Designing an antibody Fv against ComFB

The target is ComFB, a late competence development protein from Burkholderiales. The site on it consists of helical surfaces and a short adjoining loop.

Target sequence: MSSEFAGIRNYQERAVFDAVRTWRDHYPLISDDLLPDVACVALNRLPARYIRHEVDLVFYQSEKERLMAERLVASAVGFAFEFVQARTAMRARA

Starting Fv: VH: QVQLVQSGAEVKKPGSSVKVSCKASGGTFSLHYIHWVRQAPGQGLEWIGRIYPYNGKTNYNQKFKGRATITADKSTSTAYMELSSLRSEDTAVYYCARFQRYPFTGFGYWGQGTLVTVSS VL: QIQLTQSPSSLSASVGDRVTITCSASSSSYLFYWYQQKPGKAPKAWIYYTSSLQSGVPSRFSGSGSGTDYTLTISSLQPEDFATYYCQQDDRGTSTFGGGTKVEIK

Folding the sequences together gives this model.
Amino acid sequence: MSSEFAGIRNYQERAVFDAVRTWRDHYPLISDDLLPDVACVALNRLPARYIRHEVDLVFYQSEKERLMAERLVASAVGFAFEFVQARTAMRARA
Amino acid sequence: QVQLVQSGAEVKKPGSSVKVSCKASGGTFSLHYIHWVRQAPGQGLEWIGRIYPYNGKTNYNQKFKGRATITADKSTSTAYMELSSLRSEDTAVYYCARFQRYPFTGFGYWGQGTLVTVSS
Amino acid sequence: QIQLTQSPSSLSASVGDRVTITCSASSSSYLFYWYQQKPGKAPKAWIYYTSSLQSGVPSRFSGSGSGTDYTLTISSLQPEDFATYYCQQDDRGTSTFGGGTKVEIK
């Protein structure tokens, strides 16, 4: 990728990846090679938030806004785990 | 609705063992962890361990490793917790509980508790 | 191994008082929960994800915190709120409870 765009990232990625790592324990039947699928499903359920400087976003966010954002990430990741687990179970029956 | 019903109160002598049962109804038994938590009289909650009934995998609080054995019987939707080498400080109410999944709201389902009294 | 230190261990308050209970983890926590327990009954799930109220929990309850330090607040204490409150943390296959805070009538 050219260096002129290398600093742009989706702000949701770190929170989603951390949540997937934390919650994977609740889904012991989902193999590690499916965790990226869970992350993708979760990211696609969240409004994208592209940034260059995390400090600018976090500095101006109220505590209530931060906690709501965390709850949205948790909801998206929970859905993603259930979705991937159900998809895997359906394929195993086929 | 998930419901957890436990076996009745027991009185035991020091050095013996106790096995408490927890029968689940509603929902899918094998795909949810069953946890065991105890509470001595006037004391706080203490996590003992858990089992995933589908594959029988367990995790234990290190304090209880070697004394606690958690098992599950998928055919009867029943989990068991056995505690060996009982001492007077093991007198407590023993709960089974299930973590509510999606959204993860914590231990949302609890059995009614089983009083185990250890006395000579 | 994570330890949860709850403070205070007990408190006395009057109906209408603002009550704050704190819980400190020995290391950073990802999933943080609160439970209410009344004598002779199993605990009830009360607050999840630090700040989200369980269904049926009155809006006078709130939770906050991040990292190692978390609080439960009751903005205006009611008679039905006299109970013991426990924090709880879930981490990689194990669960830990705080020592509890008993809220008593003054």

Numbering runs sequentially along each chain. Binder residues are marked VH or VL, and unmarked residues belong to the target. At the start, the Fv covers much of the stretch from T22 to L29 and reaches helical residues between L67 and E82. All structures and binding outcomes here are computed, and none has been measured.

Does VH Y102S with VL S52N leave the Fv binding better or worse than the starting design?

Prediction: Better. VH Y102 lies against G78, F79 and E82, whereas serine only grazes G78. VL N52 settles against R71, which the old serine hardly reaches, and the VL G93 backbone loses its hydrogen bond to D25. Less bulk beside the helix or the closer fit at R71 could explain the gain. This candidate becomes the working design.

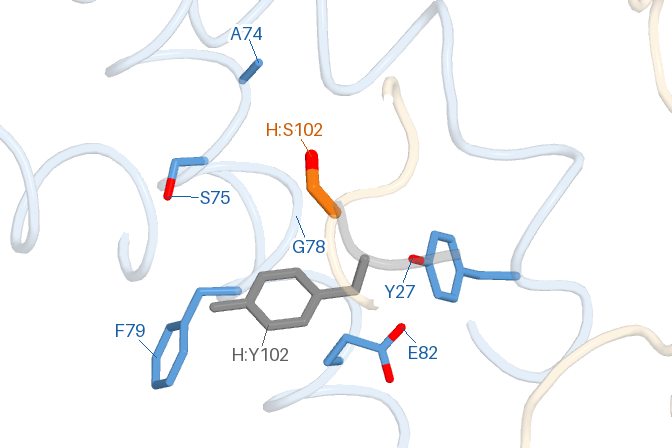
VH Y102S near G78, F79 and E82, with the old side chain gray, the new one orange and target residues blue. Only one of the repeated predictions is pictured each time, with dashes for its possible hydrogen bonds; a bond that most other predictions lack is treated as absent in the text.

What happens to binding if we go with VL Y33I and VL S51T?

Prediction: It is roughly unchanged. Neither side chain at VL 33 touches the target consistently in this setting, and threonine at VL 51 brushes L67 just as serine does. The working design stays as it is.

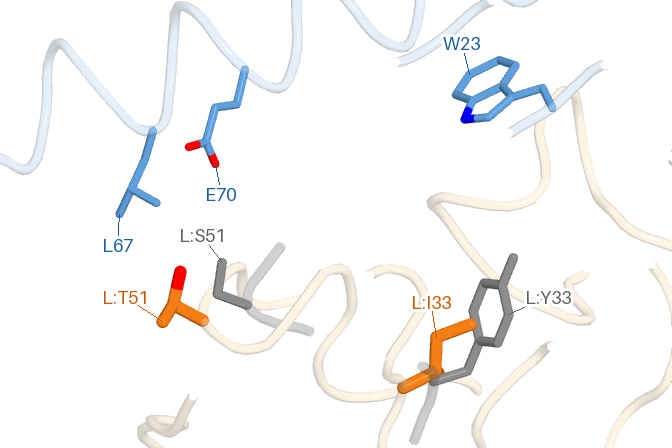
VL S51T and VL Y33I, shown with W23, L67 and E70.

Does VH P103S with VL N52S reduce the Fv's hold on the target?

Prediction: Yes, greatly. In the working design, VH P103 rests on W23 and Y27, and VL N52 on R71. The candidate cannot be placed reliably, so there are no new contacts to explain the drop or assign it to either substitution. The pair is set aside.

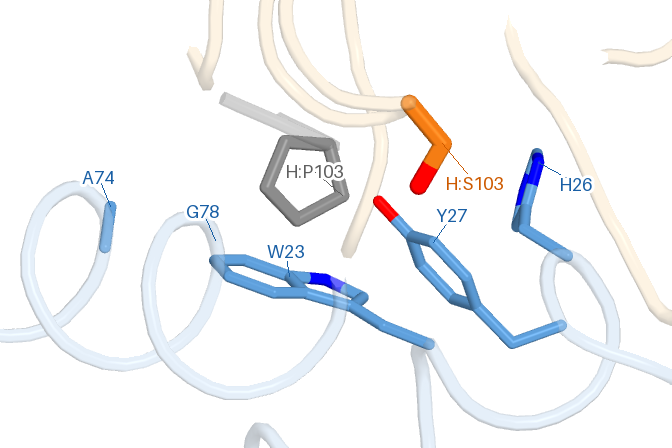
VH P103S among W23, H26, Y27, A74 and G78.

Suppose we need a binder at least as good as the working design. Does VH Y54I with VL R92D clear that bar?

Prediction: No, it falls far short. VH Y54 ordinarily leans on L29, and VL R92 on D25. Aspartate could repel the acidic D25, and isoleucine may cover L29 less well than a ring, but there is no dependable model of the complex to check this against.

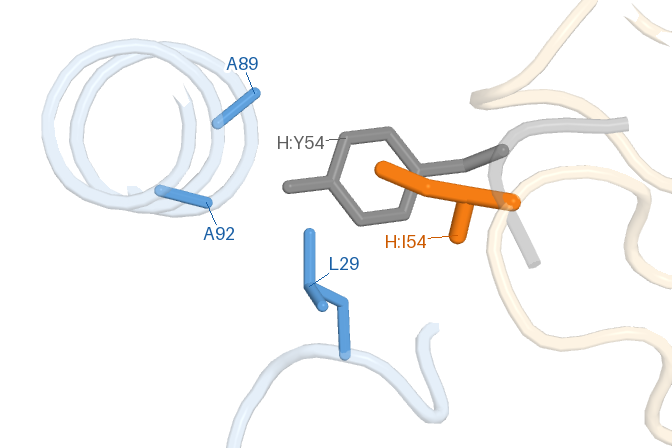
VH Y54I, shown with L29, A89 and A92.

Do VH Y52S and VH F104N make the Fv bind better?

Prediction: No, it binds far worse. VH Y52 contacts P28 and L29 and hydrogen-bonds to Q85, while VH F104 sits against W23 and A74. With small polar residues replacing both rings, no clear binding arrangement emerges, plausibly because too much nonpolar surface is gone.

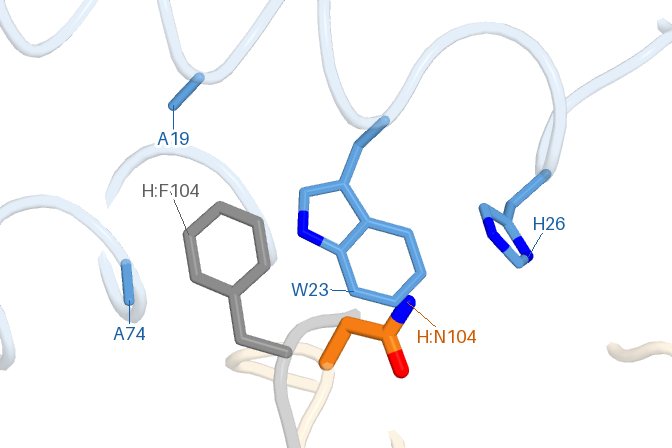
VH F104N near W23, H26 and A74, with the candidate laid onto the working design's pose.

Is binding better or worse with VH P103R and VL R92Y?

Prediction: Far worse. The compact proline against W23 and Y27 becomes long and charged, and the arginine beside D25 gives way to a neutral ring. Either could be costly, but the candidate's placement is too uncertain to tell.

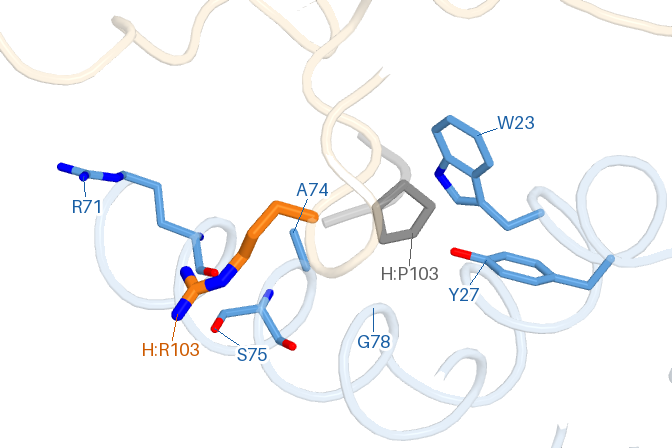
VH P103R near W23, Y27 and A74, with the candidate laid onto the working design's pose.

How does binding respond to VH Y33F and VL R92K?

Prediction: It improves. Phenylalanine keeps the tyrosine's contacts with H26 and P28, suggesting that the hydroxyl is dispensable. Lysine keeps a positive charge near D25 but touches it more lightly than arginine does. These contacts do not explain the gain. Both substitutions enter the working design.

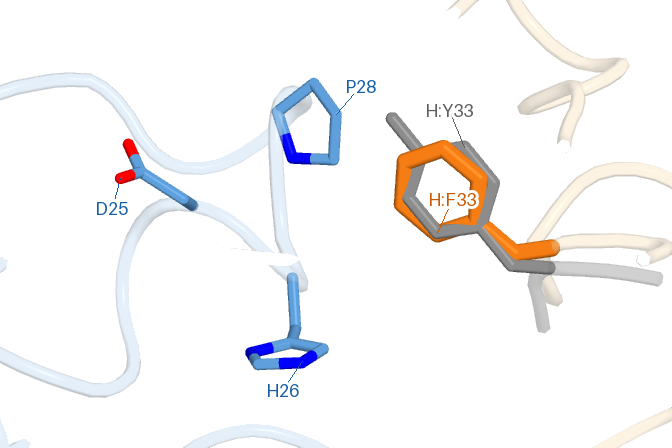
VH Y33F beside D25, H26 and P28.

Do VH P103S, VL L31S and VL T50I together loosen the hold?

Prediction: No, the hold becomes firmer. VL L31 only skims W23 and H26, but serine there fits against W23 and hydrogen-bonds to it. VH 103 trades contact with H26 for A74, and VL 50 has no stable contact before or after. VH R101 gains packing against H26 and hydrogen bonds to Y27 and the H26 backbone, while VH L31 lets go of Q85 and A89.

The new bonds may outweigh that loss, although no single substitution can take the credit. VH P103S also appears in an earlier, much poorer candidate, so its company evidently matters. All three are carried forward.

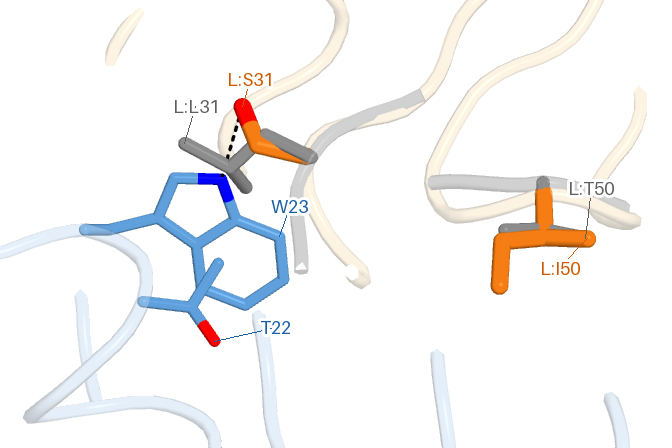
VL L31S and VL T50I with T22 and W23, the old binder laid onto the new pose.

Does a candidate with VH F99L and VH R101M at least match the working design?

Prediction: No, it falls short. Leucine still meets H26, and methionine still lies along H26 and Y27. Methionine, however, cannot make the arginine's hydrogen bonds or its salt bridge to E82, a likely source of the decline. The bond from VL S31 to W23 also disappears, though VH L31 regains Q85 and A89.

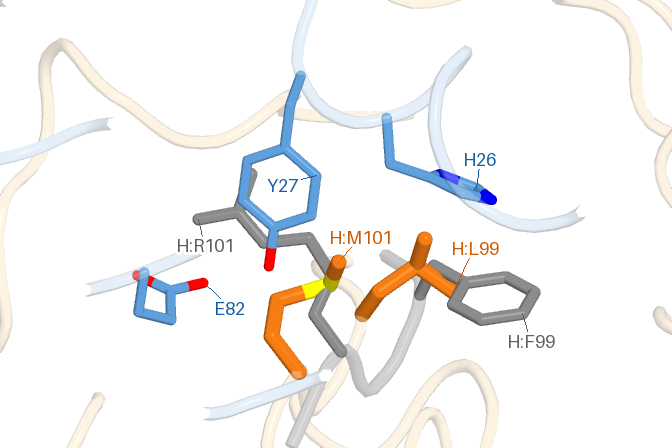
VH R101M and VH F99L with H26, Y27 and E82.

Does binding go up with VL Y30N and VL N52D?

Prediction: No, it drops sharply. VL Y30 reaches D18 and T22, while the shorter asparagine finds no lasting partner. VL N52 hydrogen-bonds to E70 and rests on R71, whereas aspartate puts a negative charge next to the acidic E70, probably causing repulsion. W23 also loses its hydrogen bonds from VL S31 and VL Y33.

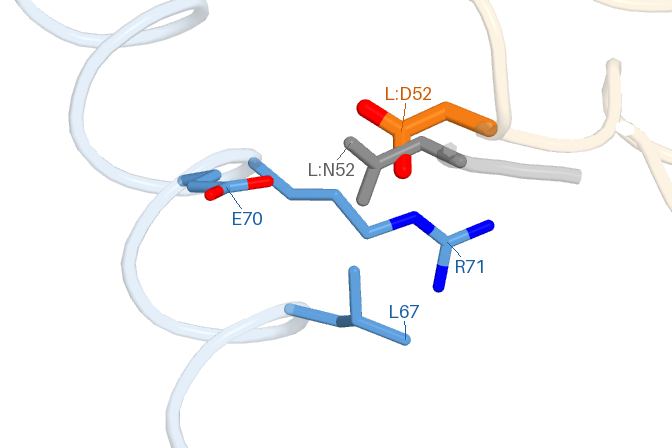
VL N52D near L67, E70 and R71.

Do VL S31Y and VL K92H leave the Fv binding better or worse than the working design?

Prediction: Much worse. Tyrosine keeps a hydrogen bond to W23 and adds contact with T22, and histidine sits more closely against D25. But the Fv shifts, and despite new contacts with D25, P28 and Q85, VH R101 loses its hydrogen bonds to H26 and Y27. Making room for the new rings may cost more valuable interactions than it adds.

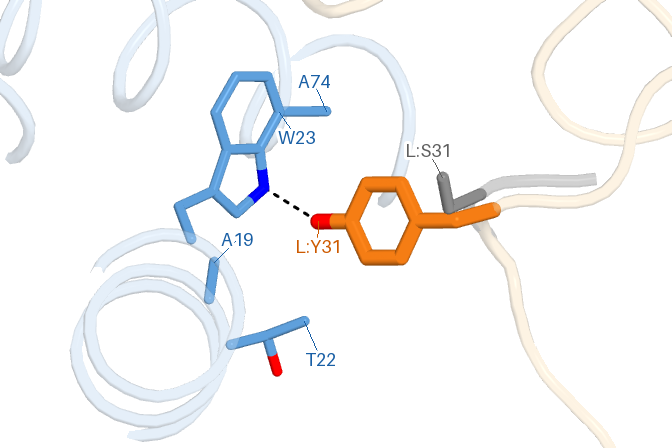
VL S31Y near A19, T22 and W23, with the old binder laid onto the new pose.

What happens to binding with VH R101E and VL D90P?

Prediction: It gets weaker. Glutamate reverses the charge facing E82, forfeits the salt bridge and hydrogen bonds, and only brushes Y27, G78 and E82. Proline loses the aspartate's faint contact with H26, and VL S31 no longer bonds to W23. Like the methionine candidate, this points to a need for arginine, though neither tests that position alone.

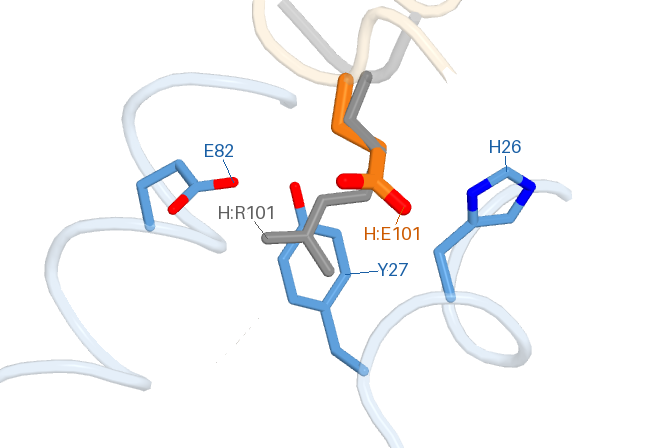
VH R101E beside H26, Y27 and E82.

Does VL S51K with VL N52R weaken the hold on the target?

Prediction: Yes, by a wide margin. Lysine gives up the serine's light touch on R66 and L67. Arginine forms a salt bridge with E70 but also approaches the positive R66. The Fv moves, pulling VH R101 off H26 and VH F104 off V77. With both charges nearby on the target, a neutral residue may suit VL 52 best.

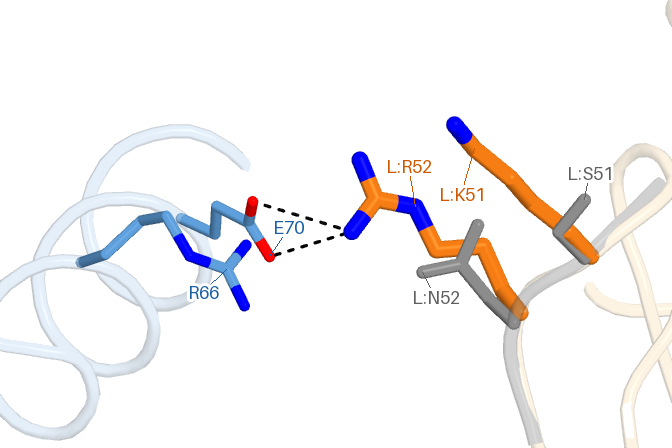
VL N52R and VL S51K with R66 and E70, the old binder laid onto the new pose.

If the working design is the bar, does a candidate with VH Y52L, VH F104H and VL Y33F clear it?

Prediction: No, it falls far below. In the working design, VH F104 nestles among W23, H26, Y27, V77, G78 and F81, VH Y52 covers P28 and L29, and VL Y33 hydrogen-bonds to W23. Histidine may be too polar for that pocket, and phenylalanine lacks the bonding hydroxyl. Without a trustworthy structure for the candidate, the cause stays open.

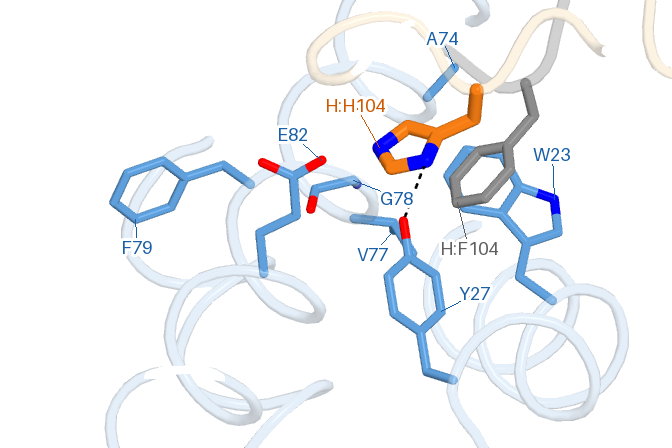
VH F104H among W23, Y27, A74, V77 and G78.

Do VH F99I and VH S102F improve binding?

Prediction: No, it is far worse. Isoleucine only grazes H26 and Y27, where the ring presses on H26. VH S102 has no regular contact, and phenylalanine there reaches F79 and E82, yet VH R101 loses its hydrogen bonds to H26 and Y27. A ring at VH 102 may disturb its neighbor, which would fit the earlier gain when tyrosine is replaced.

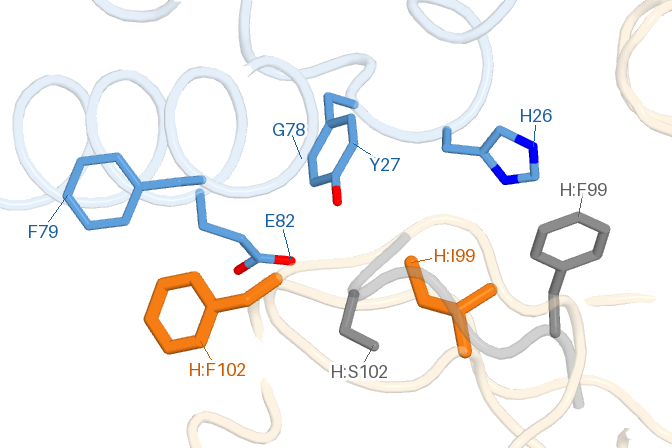
VH S102F and VH F99I with H26, Y27, F79 and E82.

The best design overall carries VH Y33F, VH Y102S and VH P103S, along with VL L31S, VL T50I, VL S52N and VL R92K. It is predicted to bind far better than the start, and its interface is modelled with confidence.

Final Fv: VH: QVQLVQSGAEVKKPGSSVKVSCKASGGTFSLHFIHWVRQAPGQGLEWIGRIYPYNGKTNYNQKFKGRATITADKSTSTAYMELSSLRSEDTAVYYCARFQRSSFTGFGYWGQGTLVTVSS VL: QIQLTQSPSSLSASVGDRVTITCSASSSSYSFYWYQQKPGKAPKAWIYYISNLQSGVPSRFSGSGSGTDYTLTISSLQPEDFATYYCQQDDKGTSTFGGGTKVEIK

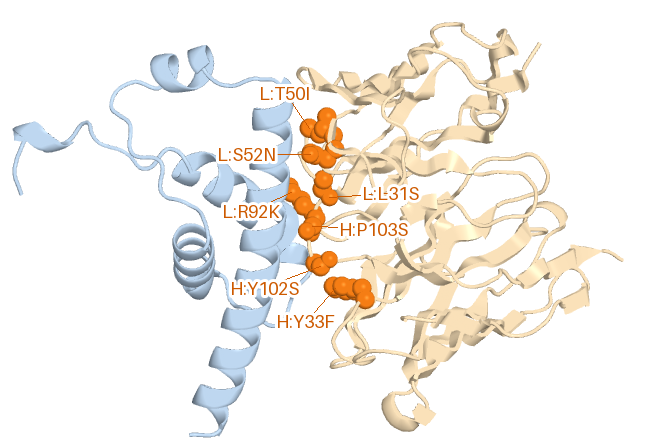
The final complex, with the target pale blue, the binder pale orange and side chains that differ from the start as orange spheres.

What, then, does ComFB want from a binder? The predictions favor aromatic rings around the stretch from W23 to L29: VH F104 in the largely nonpolar pocket, VH F33 and VH F99 against H26, and VH Y52 and VH Y54 over the loop. VL Y30 and VL Y49 extend that cover onto the helices. They also favor well-placed polar groups, with arginine at VH 101 linking H26, Y27 and E82, VL S31 and VL Y33 bonding to W23, and a neutral asparagine at VL 52 beside E70 and R71.

Because the substitutions come in groups, each preference is an inference. With that caution, the predictions argue against polar replacements for VH F104, either charge at VL 52, an acid at VL 92 facing D25, and bulky rings at VH 102 or VL 31, where added contact comes with the loss of VH R101's hydrogen bonds.